The target is a DUF1934 domain-containing protein from Bacillota, and the sequence used here may be one domain of it. The site consists mostly of strands, with adjoining loops and a little helix, and mixes hydrophobic and charged side chains. The binder is a nanobody, numbered sequentially along its chain rather than by an antibody scheme. All structures and changes in binding described here are computed, and none is measured.

Target sequence: MAKIPIRIHMISNDTVQDFETFGIYDANLGILKYVDCDSSKTHVLLDFHNGTLTRENKDIKFILTFDINKDKILNCKLKEMNQILSFNLKTISLEQQEHLFRVSYEIIVERETISKIYYEINY

Starting nanobody: EVQLVESGGGLVQAGGFLRLSCELRGSISRFYIVAWFRQAPGKEREFVAGMLIAKGDLEFVKGRFTISRDNAKSTVYLQMSSLKPEDTAIYFCARYDLLLGDPVGPLFKYWGRGTQVTVSS

Computed backbone of the complex, before any changes:
């Protein structure tokens, strides 16, 4: 299975990340997979059909669900603590074009926005 | 800068009790998890109890110990009762800020130096 070059651009609050890596894209299944540049080597799966982003490593499994029409959830599984937490996820904008995915979203806890994220993949 | 300072460890007889304290110093976010872990010599570090600090605190307890915090919200306690020799370990508190959707690095970024608990038979 061939890997393709991808570029990730992320703005989290005031912090900017840019990196290039290789990912696996399956157009028939509508998924893109890559490994994040963090020290925990977090596996990322973007599911274009379901509008979900999954981040998973040995400690966590986070599932983000995007929908511009209504608020959805961020599910956070904290593996060692055997806890599942759910937080409101508000999708501000969501765009998929050929070889480009963009989403802006907010995480809301107790009616307070705690994170504002812009996430862009060129693939 | 976030610092966690444990205290309250010591030597205790089996069947006794101890209360460990974790003082959170420095910048404090509104929403975070504080957890207690322990590590006995030659063993892997293991989760003991944790608490999500939010509007309503949520406790995660794996065993027979309890976790709480004071009203000032700067100190988290681990109440240990009915102590057994196998509870002998270094106890650490750790903190995870809810920086959700973009985890970088280990889940618990901030750790204290630990406090020794020794339970004699």
């Amino acid at each position: 299975m061939a890997k393709i070059p991808i570029r990730i651009h992320m703005i989290s609050n005031d912090t900017v990340q840019d990196f290039e890596t290789f990912g696996i894209y399956d157009a028939n299944l509508g998924i893109l997979k890559y490994v994040d540049c963090d020290s925990s080597k977090t596996h990322v799966l973007l599911d274009f059909h379901n509008g979900t982003l999954t981040r998973e490593n040995k400690d966590i499994k986070f599932i983000l669900t995007f929908d511009i029409n209504k608020d959805k959830i961020l599910n956070c599984k904290l593996k060692e603590m055997n806890q599942i937490l759910s937080f409101n996820l508000k999708t501000i904008s969501l765009e998929q074009q050929e070889h480009l995915f963009r989403v802006s979203y907010e995480i809301i806890v107790e009616r307070e926005t705690i994170s504002k994220i812009y996430y862009e993949i060129n693939y | 800068e976030v610092q966690l300072v444990e205290s309250g460890g010591g030597l205790v007889q089996a069947g006794g009790f101890l209360r460990l304290s974790c003082e959170l110093r420095g910048s404090i976010s509104r929403f975070y998890i504080v957890a207690w872990f322990r590590q006995a010599p030659g063993k892997e570090r293991e989760f003991v109890a944790g608490m999500l600090i939010a509007k309503g605190d949520l406790e995660f307890v794996k065993g027979r110990f309890t976790i709480s915090r004071d009203n000032a919200k700067s100190t988290v306690y681990l109440q240990m009762s009915s102590l057994k020799p196998e509870d002998t370990a270094i106890y650490f508190c750790a903190r995870y800020d809810l920086l959700l959707g973009d985890p970088v690095g280990p889940l618990f970024k901030y750790w204290g130096r630990g406090t020794q608990v020794t339970v004699s038979s």

In the starting model, CDR1 and CDR2 lie near the target's E110, CDR3 reaches its I60 and F87, and the framework meets its E80 and M81. This design is the current lead, and each trial modifies whichever design holds that place.

## Trial 1

What happens with the nanobody substitutions L52M in CDR2 and Y96Q in CDR3? The prediction is essentially unchanged. Flexible M52 settles against the target's L85 and F87, where leucine only grazed L85, while Q96 gives up a faint contact with target F62. Neither is kept.

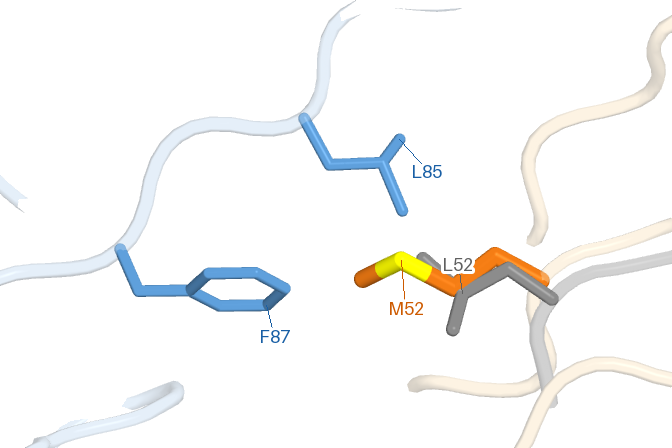
L52M beside target L85 and F87, with the old side chain gray, the new one orange and target residues blue. Dashes in these pictures mark polar contacts in a single prediction; the text goes by what most predictions agree on, which may be fewer bonds.

## Trial 2

How do Y96L and G101W fare in CDR3? They come out far behind in the prediction. Neither new side chain holds a target contact, and the binder's F31 and K55 lose packing against target E110. The bulky tryptophan may disturb the loop, but its effect is not isolated.

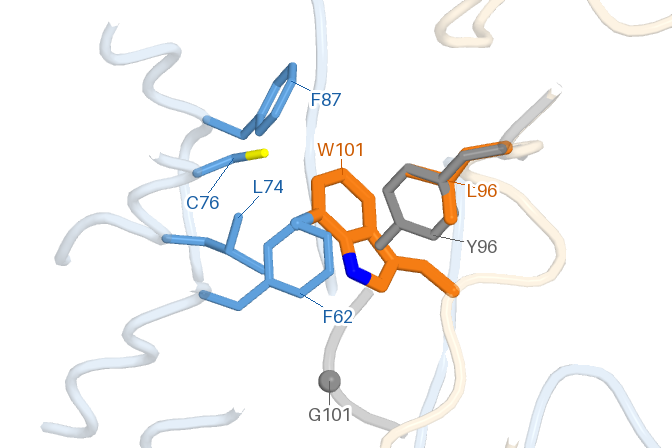
G101W and Y96L near target F62, L74, C76 and F87, with the old binder overlaid on the new pose.

## Trial 3

What about K55Y in CDR2 with L98Q in CDR3? The calculation disfavors the pair. Y55 trades a backbone hydrogen bond to target E110 for a hydrogen bond to E112, and polar Q98 loses leucine's packing on target F87. The binder also shifts, which blurs the cause.

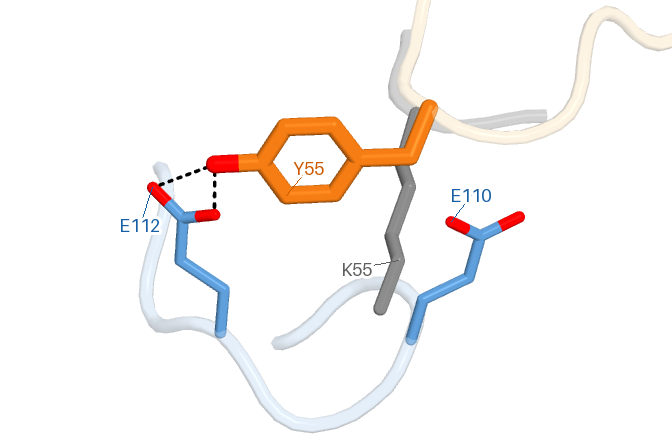
K55Y beside target E110 and E112, with the old binder overlaid on the new pose.

## Trial 4

Do F31Q in CDR1 and K55N in CDR2 help? They are expected to hurt greatly. Q31 hydrogen-bonds to target E112 and still meets I114, but loses phenylalanine's packing on V109 and E110. N55 keeps lysine's contacts with E110, though not its positive charge. The new bond apparently cannot offset these losses.

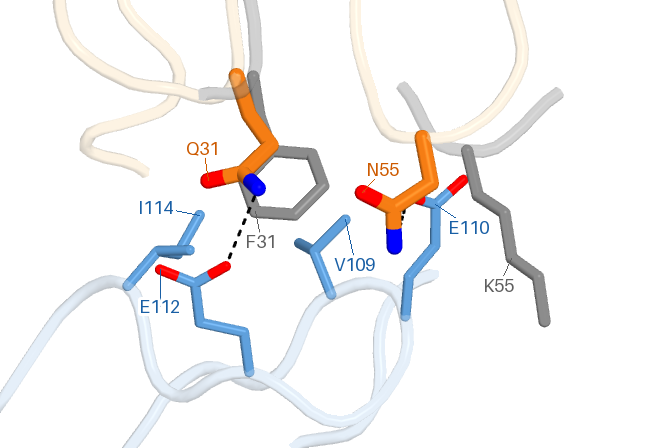
F31Q and K55N with target V109, E110, E112 and I114.

## Trial 5

How does F31V do alongside A54T in CDR2? This design comes out ahead in the prediction and becomes the current lead. Valine leaves the target's two glutamates but keeps the hydrophobic contacts with V109 and I114. Threonine's hydroxyl can donate a hydrogen bond, and T54 bonds to target E110, which alanine only brushed. Either substitution could account for the gain.

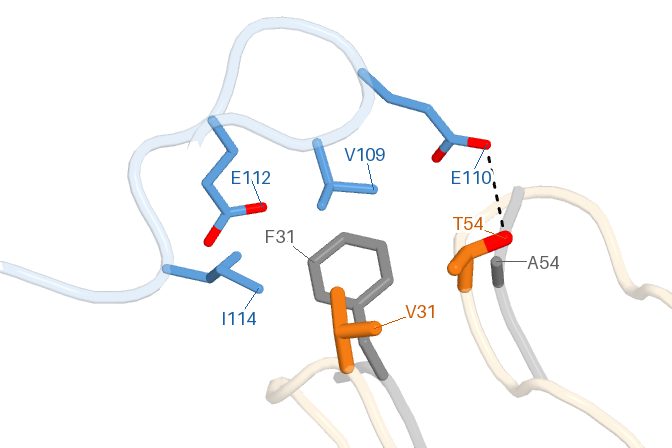
F31V and A54T with target V109, E110, E112 and I114.

## Trial 6

What follows from P106H and F108L in CDR3? The calculation is indifferent, and the current lead stays. H106 skims target D38 instead of S39 and S40, while L108 loses contact with target M81. In a shifted pose, the binder's I33 and A35 cover M81, perhaps compensating.

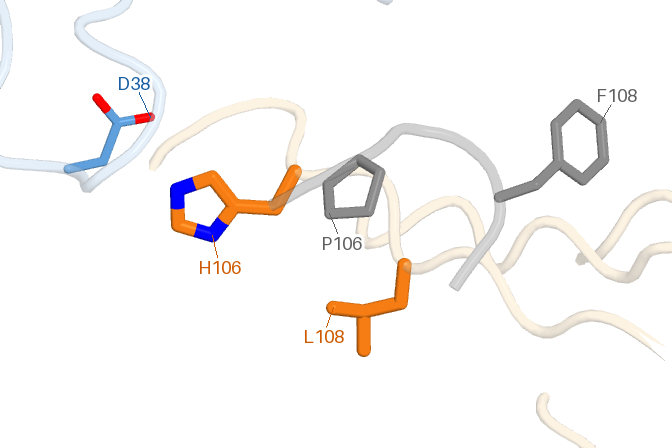
P106H and F108L with target D38, the old binder overlaid on the new pose.

## Trial 7

Is L52F in CDR2 with L99I in CDR3 an improvement? The pair comes out behind in the prediction. In the current lead, L52 rests on both L85 and F87 of the target, whereas the rigid ring of F52 meets only F87. Position 99 stays marginal near target S115, so the lost L85 contact is a plausible cause.

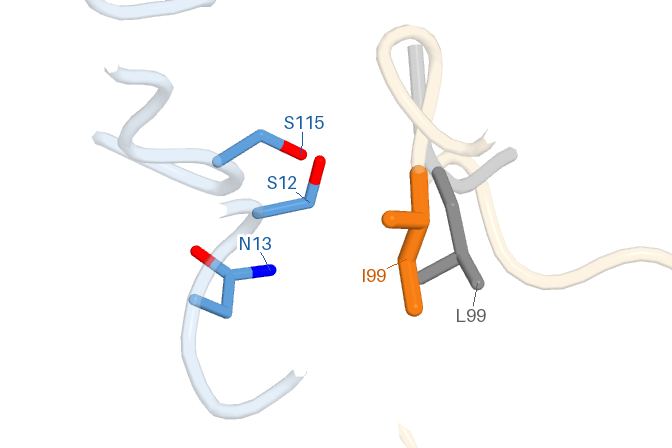
L99I near target S12, N13 and S115.

## Trial 8

And if L99I is paired with G105A, also in CDR3? The predicted result is a tie, so neither is adopted. I99 now brushes target F62, and A105 loses glycine's faint contacts with target D38, S39 and S40. The pose moves, taking the binder's F47 off target E80 and bringing its I33 and A35 onto M81.

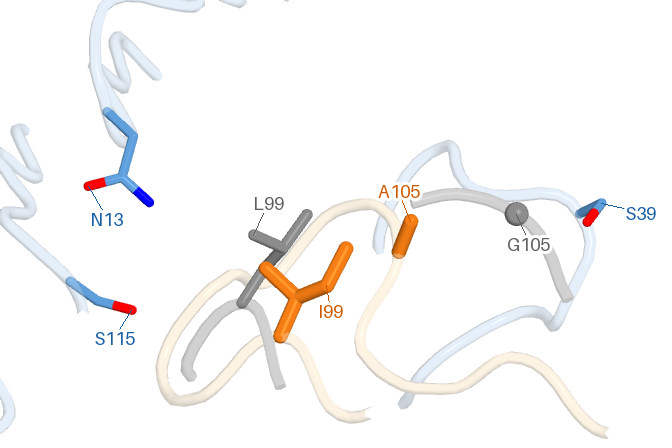
L99I and G105A with target N13, S39 and S115.

## Trial 9

What do G56D in CDR2 and L98D in CDR3 do? They are strongly disfavored by the calculation. D56 keeps the backbone hydrogen bond to target E110 but brings a negative charge close to that glutamate. D98 loses the packing on target F87. Both repulsion and lost hydrophobic contact probably contribute.

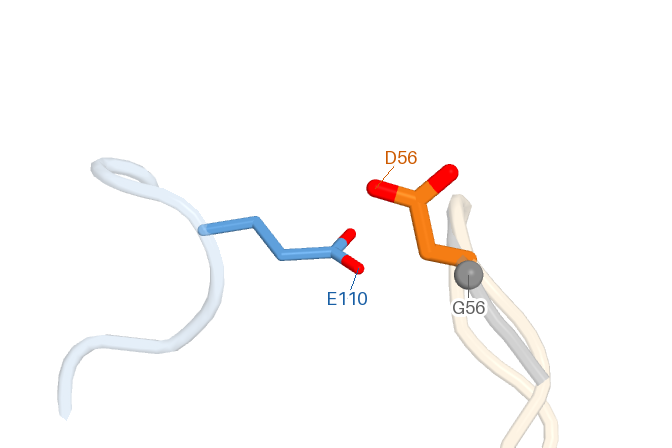
G56D beside target E110.

## Trial 10

How do L98R and G105R fare in CDR3? They come out level with the current lead, which stays. R98 loses target F87, while R105 finds a hydrogen bond to target T15, and the shifted binder sets its I33 against target L78 and M81. Losing the F87 contact is therefore not always costly in the prediction.

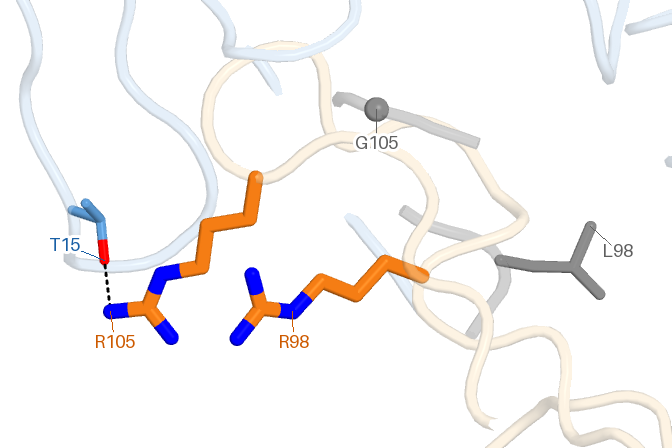
G105R and L98R with target T15, the old binder overlaid on the new pose.

## Trial 11

Does S29F in CDR1 with G105T in CDR3 make a difference? The calculation finds little, and both are dropped. Position 29 stays clear of the target, and T105 loses glycine's glancing contacts. A shift in pose exchanges packing at target V109 and E80 for packing at L78 and M81.

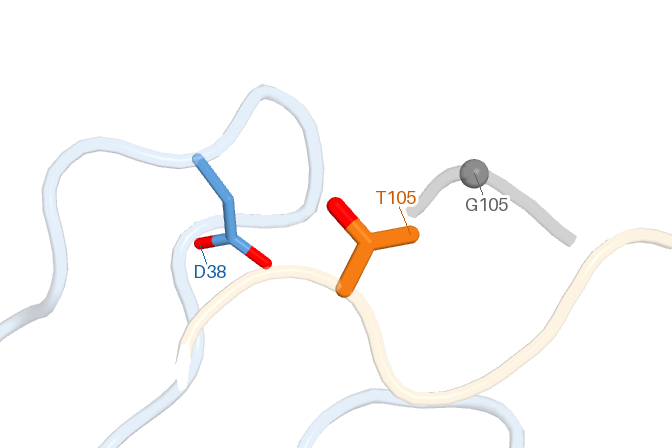
G105T near target D38, with the old binder overlaid on the new pose.

## Trial 12

What happens when K55Y accompanies L98F? The combination is expected to hurt. F98 preserves the packing on target F87, while Y55 again swaps the backbone bond to target E110 for a bond to E112. That suggests lysine suits this acidic patch better, although a poorer fit of F98 remains possible.

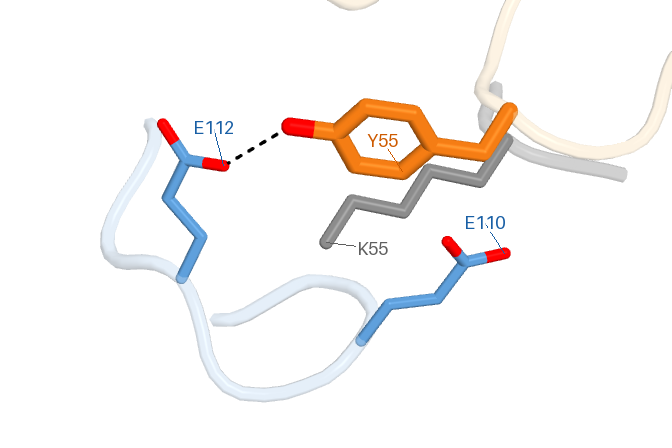
K55Y beside target E110 and E112.

## Trial 13

How about L52I in CDR2 with P103V in CDR3? This design falls far behind in the prediction. I52 keeps target L85 but loses F87. V103 gains a backbone hydrogen bond to target R55, which proline only grazed. Removing proline may loosen the loop, but the contacts alone do not explain so large a drop.

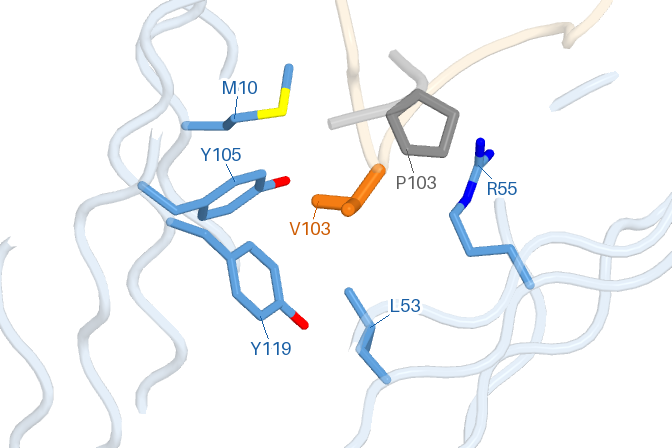
P103V among target M10, L53, R55, Y105 and Y119, with the old binder overlaid on the new pose.

## Trial 14

What does D102G do alone in CDR3? It is predicted to be about neutral and is not kept. Glycine loses aspartate's packing on target M10, but the pose shifts and the binder's neighboring P103 takes over that contact. The aspartate side chain seems dispensable.

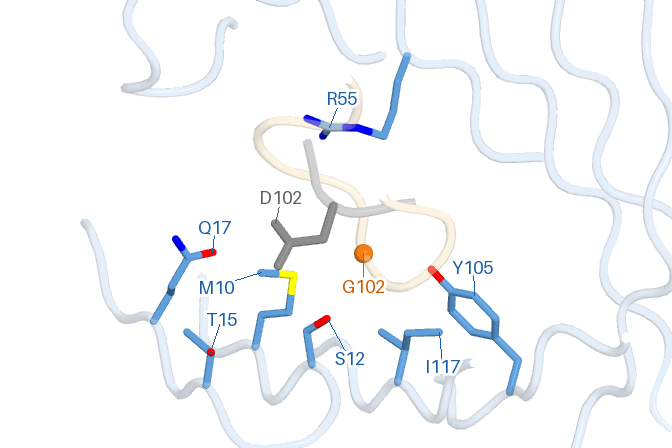
D102G among target M10, S12, T15, Q17, R55, Y105 and I117.

## Trial 15

Does the calculation favor T54R in CDR2 with L98N in CDR3? It disfavors them heavily. R54 replaces threonine's hydrogen bond with a salt bridge to target E110, but the binder's K55 loses its backbone bond to that residue, and N98 loses target F87. An added salt bridge does not guarantee a better predicted interface.

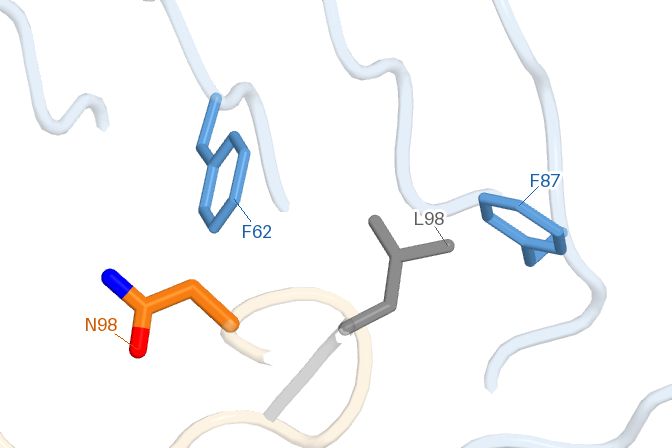
L98N near target F62 and F87.

## Trial 16

What comes of G56T and L58K in CDR2? The pair is favored by the calculation and becomes the current lead. T56 keeps the backbone bond to target E110 and adds another hydrogen bond, without the clashing charge that aspartate brought. K58 lies against target L85, which leucine scarcely reached, presumably using its long hydrocarbon stem. Their separate shares are unknown.

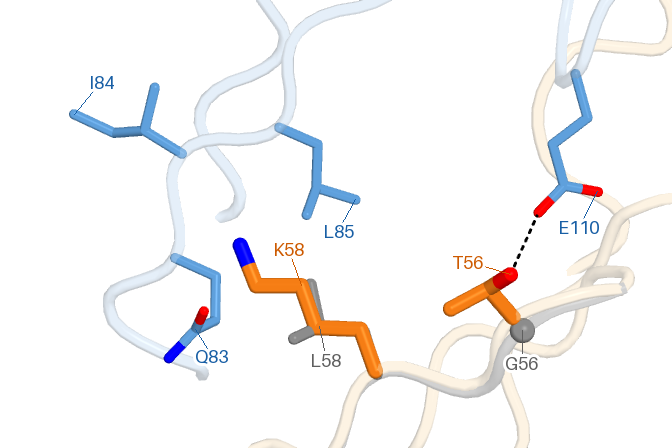
L58K and G56T with target Q83, I84, L85 and E110.

## Trial 17

How does L107F fare alone in CDR3? It is expected to help and joins the current lead. Both side chains rest on the target's D59 and I60, so no new partner explains the gain. The broader aromatic ring probably covers that surface more fully.

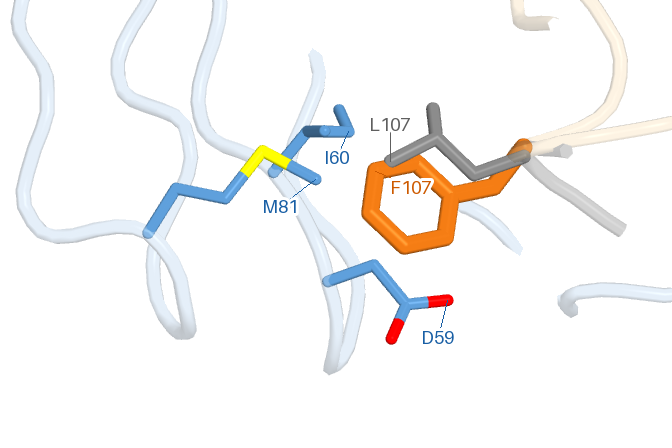
L107F with target D59, I60 and M81.

## Trial 18

What happens with R30S in CDR1 and P103G in CDR3? They come out far behind in the prediction. S30 loses arginine's salt bridge to target E112 and most of its contact with I114, while G103 loses proline's packing on target M10. Elsewhere, the binder's K58 and L99 come away from target L85 and F87. Lost charge pairing and a looser loop may both matter.

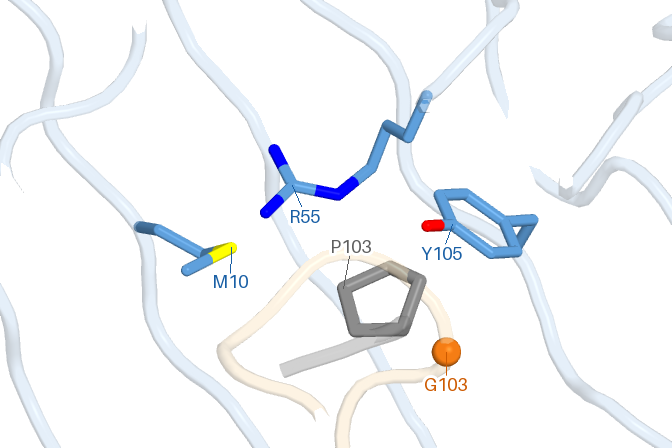
P103G near target M10, R55 and Y105.

## The resulting design

The best design overall carries F31V, A54T, G56T, L58K and L107F. It comes out far ahead of the starting nanobody in the prediction, with a confidently modelled interface.

Final nanobody: EVQLVESGGGLVQAGGFLRLSCELRGSISRVYIVAWFRQAPGKEREFVAGMLITKTDKEFVKGRFTISRDNAKSTVYLQMSSLKPEDTAIYFCARYDLLLGDPVGPFFKYWGRGTQVTVSS

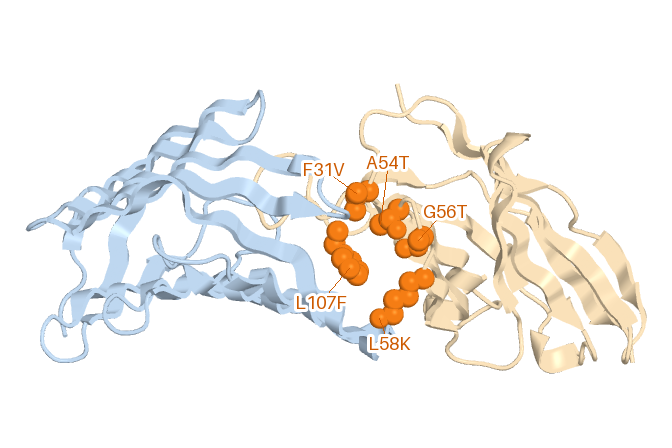
The whole final complex, with the target pale blue, the binder pale orange and side chains that differ from the start as orange spheres.

## What this target wants

At the target's acidic E110 and E112, the predictions favor hydrogen-bond donors and positive charge: threonines at binder positions 54 and 56, with K55 and R30 retained. Beside them, target V109 and I114 suit a hydrophobic residue such as V31.

The rest is mainly packing. Binder L52, K58, L98 and L99 cover target L85 and F87, while binder F47, F60 and F108 surround target M81. Target D59 and I60 favor phenylalanine over leucine at binder position 107, the only gain traced to a single substitution.

The predictions argue against an acidic residue beside target E110, glutamine at binder position 31, tryptophan at 101, and replacing binder R30, K55 or P103. Replacing binder L98 never brings a gain, though arginine is tolerated in a shifted pose. All these cautions come from paired substitutions, so they are inferences about the individual positions.